Editing a minibinder against a cytidine deaminase

The target was cytidine deaminase from Methanospirillum lacunae, possibly a single domain of it. The site was a largely hydrophobic face of beta strands, rich in alanine and valine and bordered by polar loops. All structures and binding outcomes described here were computed, not measured.

Target sequence: MPDQVSIEAQNNSYCPYSHFKVGAALLTANGAVFTGANVENVIYGSSVTAAEVAVYKAVSEGEQTFSAIAVMSSGGDFAYPCGSDRQKISEFGLDTRVVVSNGSEMKVTTIRDLLPNSFGPTDLA

The starting binder, an 85-residue helical minibinder: DEEEEYEKRIGKIEKKILLALIKVLGLEEKVEEKEAKGDDDSDEIKELKKEIKETEKKIKDLMKLLQKLKKEYDKDFKDYDDYNQ

The predicted pose of the binder on its target:
């Protein structure tokens, strides 16, 4: 992987309701990096997470094989991908690595580990 | 103003940490791929591992700076602006 030319990630979180800024960076198998920031909606179910933005950007550009995703929150809590995000990322592979950071610590895992009781193709065999 | 300047600095460091984290994971994957293929190009693996260590050190330094700035932010603005909580 070459040195990543810095992605001009604009600080474009739209979080007027929670004030909780989250950023994500998705690395594809081809070495491309897609960033995202959360976009809240007054109707909670219409909010979009930073990870979703990054995934949708990658897929819309034709990148469907993911190597890793990093998620960083501005707060003290880790912003692990929610269950919906885990499912969306898992569509493209369970071995996608996940790093989460709160700015002082980091934890590394995989989508497979985040979906420990997942219903998958092997469950249908 | 001064509070906004701190918020901008904090945000920039957070972005640098995020990008460095993803860089480390990408480098680790390249090492794993080369080792799984049985490549004997030990010089290339050595250089990748060196870059991983350098990037990890950068992350640790950035996290220390981030915590320092957050403590200054909390000290200068959190106690004064409690009514905003």
């Amino acid at each position: 992987m070459p040195d990543q030319v810095s992605i001009e990630a604009q600080n474009n979180s739209y979080c007027p309701y929670s004030h909780f800024k989250v950023g994500a960076a998705l690395l594809t198998a081809n070495g491309a990096v897609f960033t995202g920031a959360n976009v809240e909606n007054v109707i909670y179910g219409s909010s979009v997470t930073a990870a979703e933005v990054a995934v949708y950007k990658a897929v819309s550009e034709g990148e469907q094989t993911f190597s890793a995703i990093a998620v960083m929150s501005s707060g003290g809590d880790f912003a692990y991908p929610c269950g919906s995000d885990r499912q969306k990322i898992s569509e493209f592979g369970l071995d996608t690595r996940v790093v989460v950071s709160n700015g002082s610590e980091m934890k590394v895992t995989t989508i497979r580990d985040l979906l420990p009781n997942s219903f998958g193709p092997t469950d249908l065999a | 103003d001064e509070e906004e300047e701190y918020e901008k600095r904090i945000g920039k460091i957070e972005k640098k940490i995020l990008l460095a984290l993803i860089k480390v994971l990408g480098l680790e994957e390249k090492v794993e791929e080369k080792e799984a293929k049985g490549d004997d190009d030990s010089d290339e693996i050595k250089e990748l591992k060196k870059e991983i260590k350098e990037t990890e050190k950068k992350i640790k330094d950035l996290m220390k700076l981030l915590q320092k700035l957050k403590k200054e932010y909390d000290k200068d603005f959190k106690d004064y602006d409690d009514y905003n909580q």

The binder's first helix laid Glu14, Ile17, Leu18, Leu21, Ile22 and Leu25 across the strands, while its second helix met the target's loops at Ser74, Gly103 and Ser104. Each design was made by editing the best binder so far, called the parent.

Under L25F, predicted binding was far worse. In the parent, Leu25 had rested against target Ala68 and Val99 and made a backbone hydrogen bond to Arg97. With phenylalanine, the binder could not be placed reliably, suggesting that the rigid ring fitted poorly where leucine had sat.

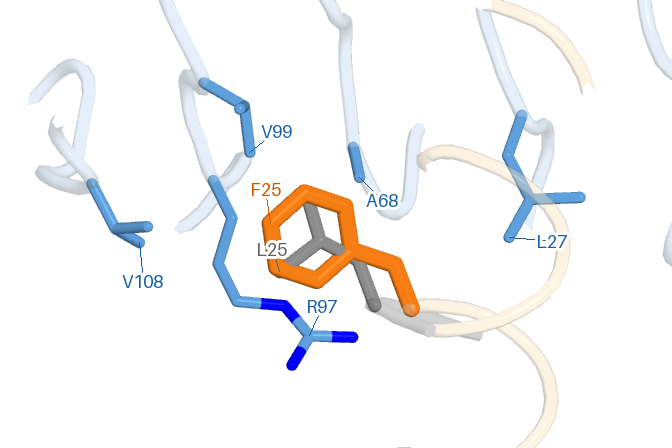
L25F near target Ala68, Arg97 and Val99, with the old side chain in gray, the new one in orange and target residues in blue. Throughout, dashed lines are the polar contacts of just the one model drawn; the discussion ignores those that don't recur across predictions.

For E14G+L19Y, the prediction was worse binding. Binder Glu14 had leaned on target Met72, which glycine only grazed. Binder Tyr19 found new contacts with target Met1 and Ser6, as did binder Lys15 with target Ile7. These gains may have been outweighed by the lost packing and by glycine's tendency to loosen a helix.

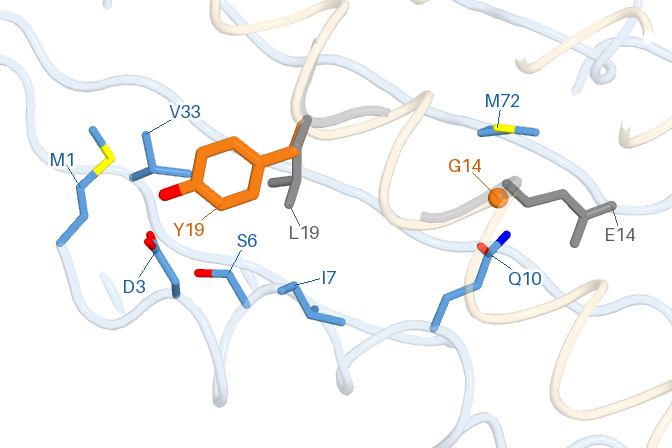
E14G+L19Y with target Met1, Ser6, Gln10 and Met72.

L21F+I22P probably made a worse binder. The parent's Leu21 had covered target Val99 and Met106, and its Ile22 had sat among target Ala25, Leu27 and Ala68 through Ala70. The new design had no dependable bound arrangement. Proline interrupts a helix's backbone hydrogen bonds, making it a plausible cause, though the phenylalanine may have contributed.

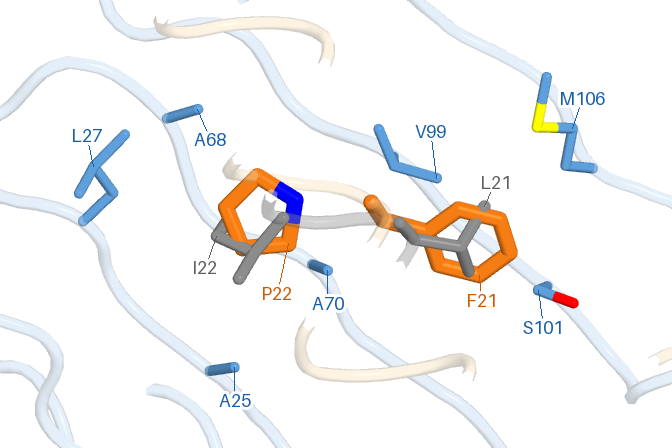
L21F+I22P with target Ala25, Leu27, Val99 and Met106.

Versus the parent, E14L+L19I+L25Q was predicted to be much the weaker binder. Its position on the target was uncertain, so no new contacts could be read. Glutamine at binder position 25 would bring an amide to target Ala68 and Val99, and burying a polar group without a partner is usually costly.

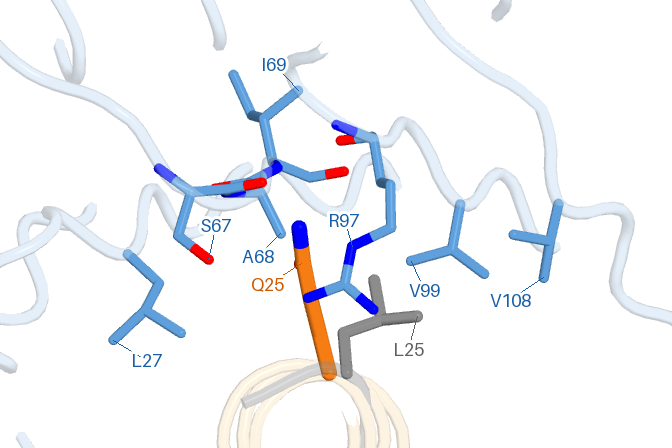
L25Q laid onto the parent's pose, near target Ala68, Arg97 and Val99.

With E4Q+I22L, modelled binding was far worse, and no convincing complex emerged. Binder Glu4 had made no lasting target contact, so suspicion fell on position 22. Leucine weighs the same as isoleucine but branches farther from the backbone, a shape that may not suit the surface around target Ala25 and Leu27.

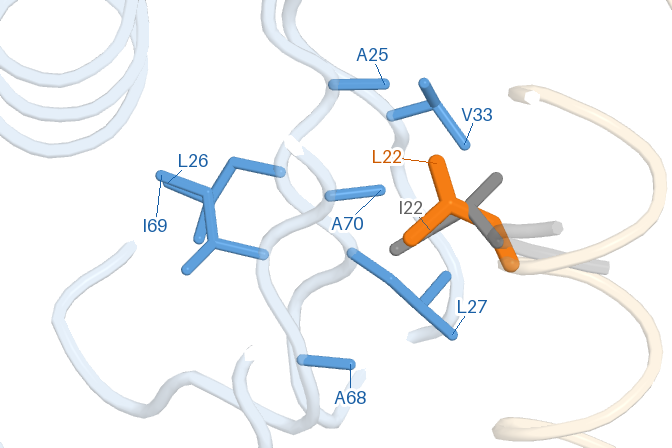
I22L among target Ala25, Leu27, Ala68 and Ala70.

The short version for I17V+L18Q+L25N was a prediction of far worse binding. The parent's Ile17 had touched target Met72, and its Leu18 had covered target Gly23, Ala24, Ala25, Ala70 and Val71. The design lacked a reliable placement, plausibly because two central leucines had become amides facing a nonpolar surface.

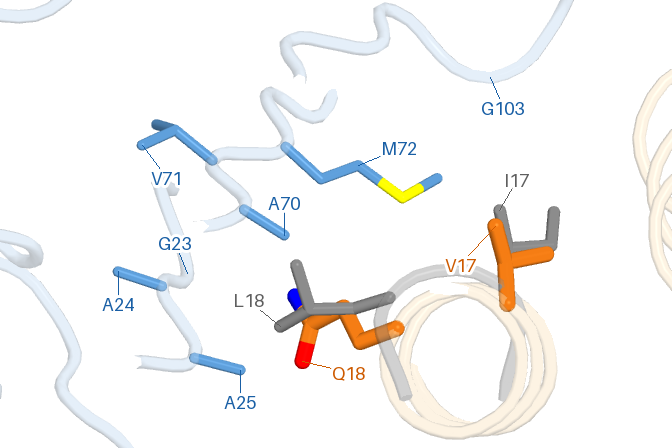
I17V+L18Q laid onto the parent's pose, near target Gly23, Ala24, Ala25 and Met72.

I22V was computed to give a better binder, and this design became the parent. Valine kept the contacts with target Ala25, Leu27, Ala68 and Ile69 but let go of Ala70, while binder Leu25 gained target Val108. Valine retains isoleucine's branch at the beta carbon with one carbon fewer, which may have let the helix settle more snugly.

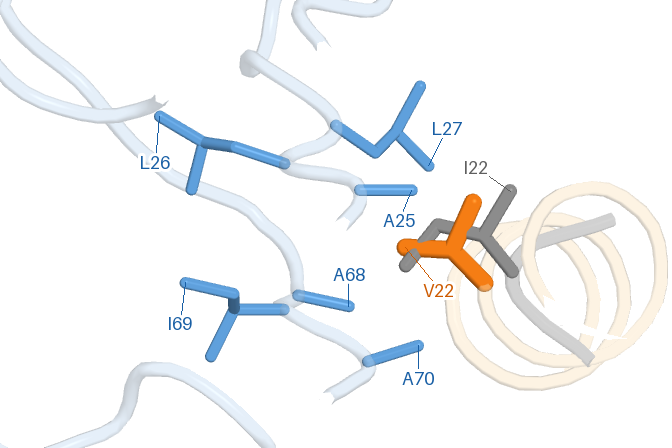
I22V among target Ala25, Leu27, Ala68 and Ile69.

Against this new parent, L25Q+E29R+E32A was expected to bind far more weakly. Binder Leu25 had nestled among target Ala68, Arg97 through Val99, and Val108. Binder Glu29 had hydrogen-bonded to target Ser67, and binder Glu32 had formed a salt bridge with target Arg97. No trustworthy complex resulted, perhaps because the edits removed both hydrophobic packing and negative charge near that arginine.

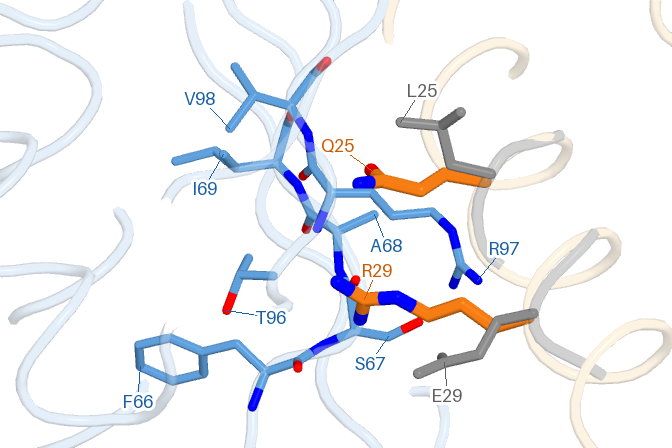
L25Q+E29R laid onto the parent's pose, near target Ser67, Ala68 and Arg97.

Under E14I+L18Y+E29D, predicted binding was far worse, with no clear docking position. Binder Leu18 had lain against target glycine and alanines, where the backbone is close to the surface and tyrosine may have lacked room. The other edits could also have disturbed contacts with target Met72 and Ser67.

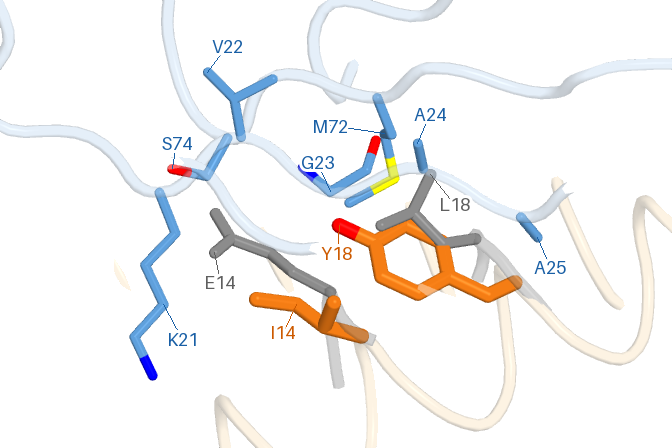
E14I+L18Y with target Gly23, Ala24, Ala25 and Met72.

For L18N+L25E+K70E, the forecast was much worse binding. Two of the binder's packing leucines became polar, and its Lys70, which had hydrogen-bonded to the backbone of target Ser74, reversed charge. The binder's placement was unresolved, and the loss of hydrophobic surface seemed the likeliest reason.

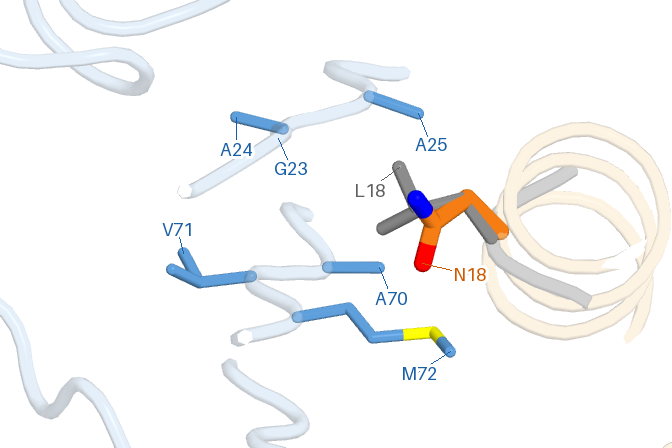
L18N laid onto the parent's pose, near target Gly23, Ala25 and Ala70.

L21W+L25Y was predicted to make a far worse binder. Trp21 still met target Val99 and Met106, but Tyr25 lost target Ala68 and Val98, and binder Val22 lost target Ile69. Binder Lys15 and Met63 picked up target Thr35 and Glu105, respectively. The large rings may have propped the helix away from the strands, trading central contacts for peripheral ones.

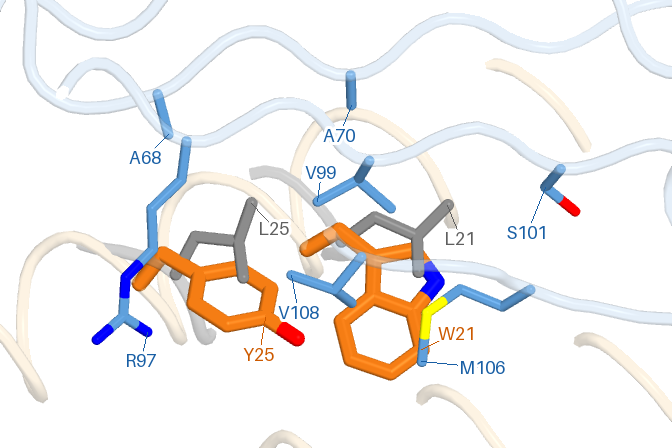
L21W+L25Y with target Ala68, Val99, Met106 and Val108.

Versus the parent, L66Q was modelled as a far weaker binder. Leu66, on the binder's second helix, had pressed against target Gly103, whereas glutamine merely brushed Gly103 and Met72. Binder Val22 also lost target Ala68. A new salt bridge from binder Glu7 to target Lys21 and contact between binder Leu21 and target Ala70 did not compensate, suggesting that nonpolar packing against this loop mattered.

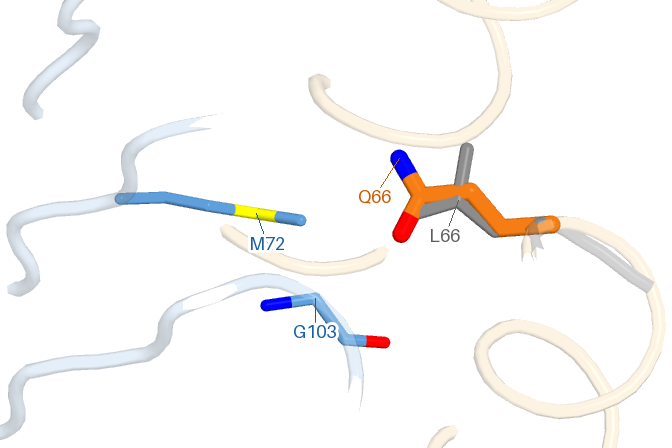
L66Q beside target Met72 and Gly103.

With V22K+L25W+E32Y, computed binding was far worse, and the design found no reliable seat. The edits aimed a charge at the nonpolar patch around target Leu27, added bulk near target Val99 and removed the salt bridge to target Arg97. Any of these could have hurt.

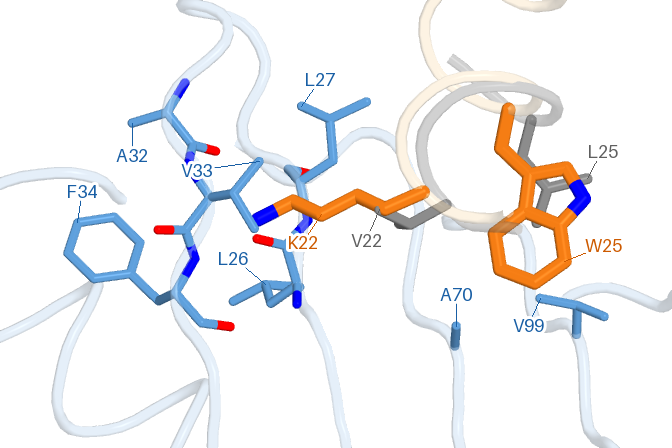
V22K+L25W laid onto the parent's pose, near target Leu27, Val33, Ala70 and Val99.

The short version for L18M+E29I+D81N was better predicted binding, and all three edits were carried forward. Flexible Met18 kept leucine's contacts except target Val71. Ile29 exchanged a hydrogen bond to target Ser67 for packing against both Ser67 and Arg97, while Asn81, like the aspartate before it, made no lasting contact. Binder Glu14 gained a hydrogen bond to target Ser74 as binder Lys70 lost its own. The two interface edits were the likelier contributors, but neither was tested alone.

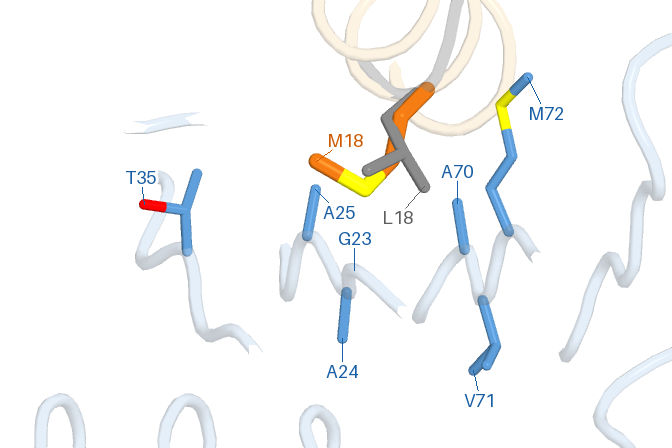
L18M with target Gly23, Ala24, Ala25, Ala70 and Met72.

E14Q+M18Y+L25F was expected to give a far worse binder. It could not be positioned with confidence. Phenylalanine at binder position 25 had already fared badly alone, and tyrosine at 18 may have added crowding. Any effect on the hydrogen bond from binder position 14 to target Ser74 remained unknown.

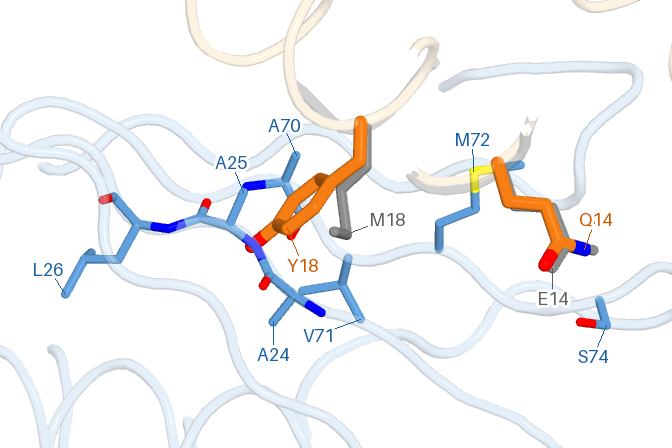
E14Q+M18Y laid onto the parent's pose, near target Ala25, Met72 and Ser74.

Compared with the parent, L19M+Q67L was predicted to be the weaker binder. Met19 settled against target Val33, which leucine had only skimmed. However, binder Gln67 had hydrogen-bonded to the backbone of target Gly103 and touched Ser104, and Leu67 did neither. Binder Met18 also lost target Ala25. These losses apparently outweighed the gain.

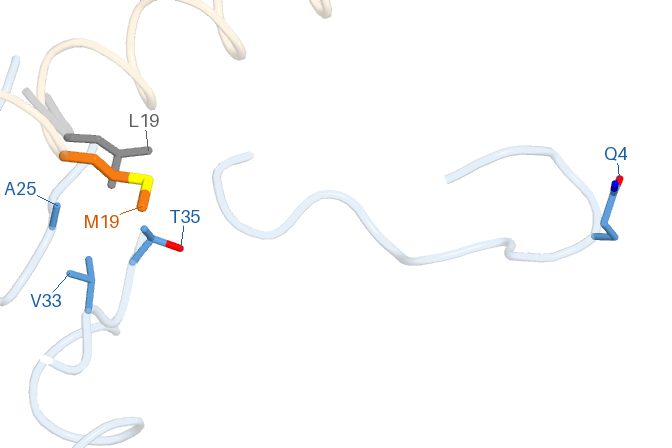
L19M near target Ala25, Val33 and Thr35.

Under G11D+K15N, predicted binding was better, and both edits were kept. Binder Gly11 had scarcely reached target Asn11, whereas Asp11 formed a salt bridge with target Lys21. Binder Lys15 had rested on target Gln10, whereas Asn15 lay against target Ala9 and hydrogen-bonded to its backbone. Either or both of these polar pairings could have secured the edge of the interface.

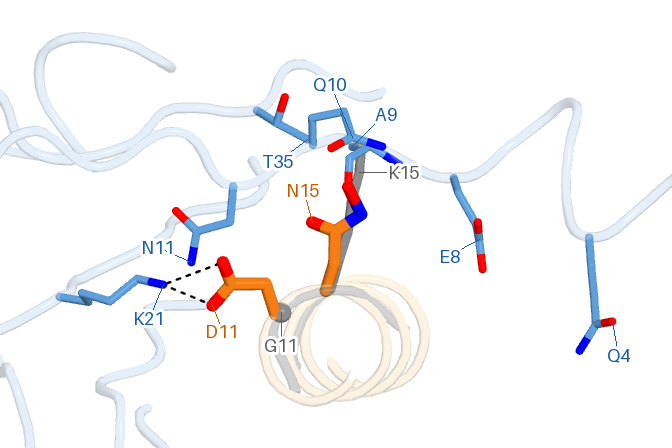
G11D+K15N with target Ala9, Gln10, Asn11 and Lys21.

That design was the best overall. It carried G11D+K15N+L18M+I22V+E29I+D81N, had a confidently modelled interface and was predicted to bind far better than the start.

Final sequence: DEEEEYEKRIDKIENKIMLALVKVLGLEIKVEEKEAKGDDDSDEIKELKKEIKETEKKIKDLMKLLQKLKKEYDKDFKDYNDYNQ

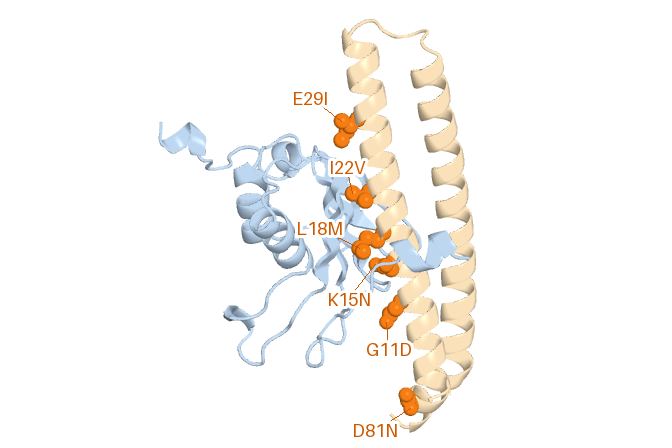
The whole final complex, with the target in pale blue, the binder in pale orange and side chains that differ from the start as orange spheres.

The predictions favored a binder that laid medium or small nonaromatic, hydrophobic side chains across the target's strands. Binder Met18 covered target Gly23 through Ala25, binder Leu21 met target Val99 and Met106, and compact, beta-branched Val22 sat by target Ala25 and Ala68. Binder Ile17 and Ile29 flanked this stripe. Single edits gave the clearest support to valine at binder position 22 and to leucine at 25 and 66, which faced target Val99 and Gly103, respectively.

Around that core, the favored design supplied polar partners: binder Asp11 for target Lys21, Glu14 for target Ser74, Asn15 for the backbone of target Ala9, Glu32 for target Arg97 and Gln67 for target Ser104. The predictions disfavored designs with aromatic rings at binder positions 18, 21 or 25, polar or charged side chains at 18, 22, 25 or 66, leucine or proline at 22, or glycine at 14, although most of those warnings came from edits made in combination.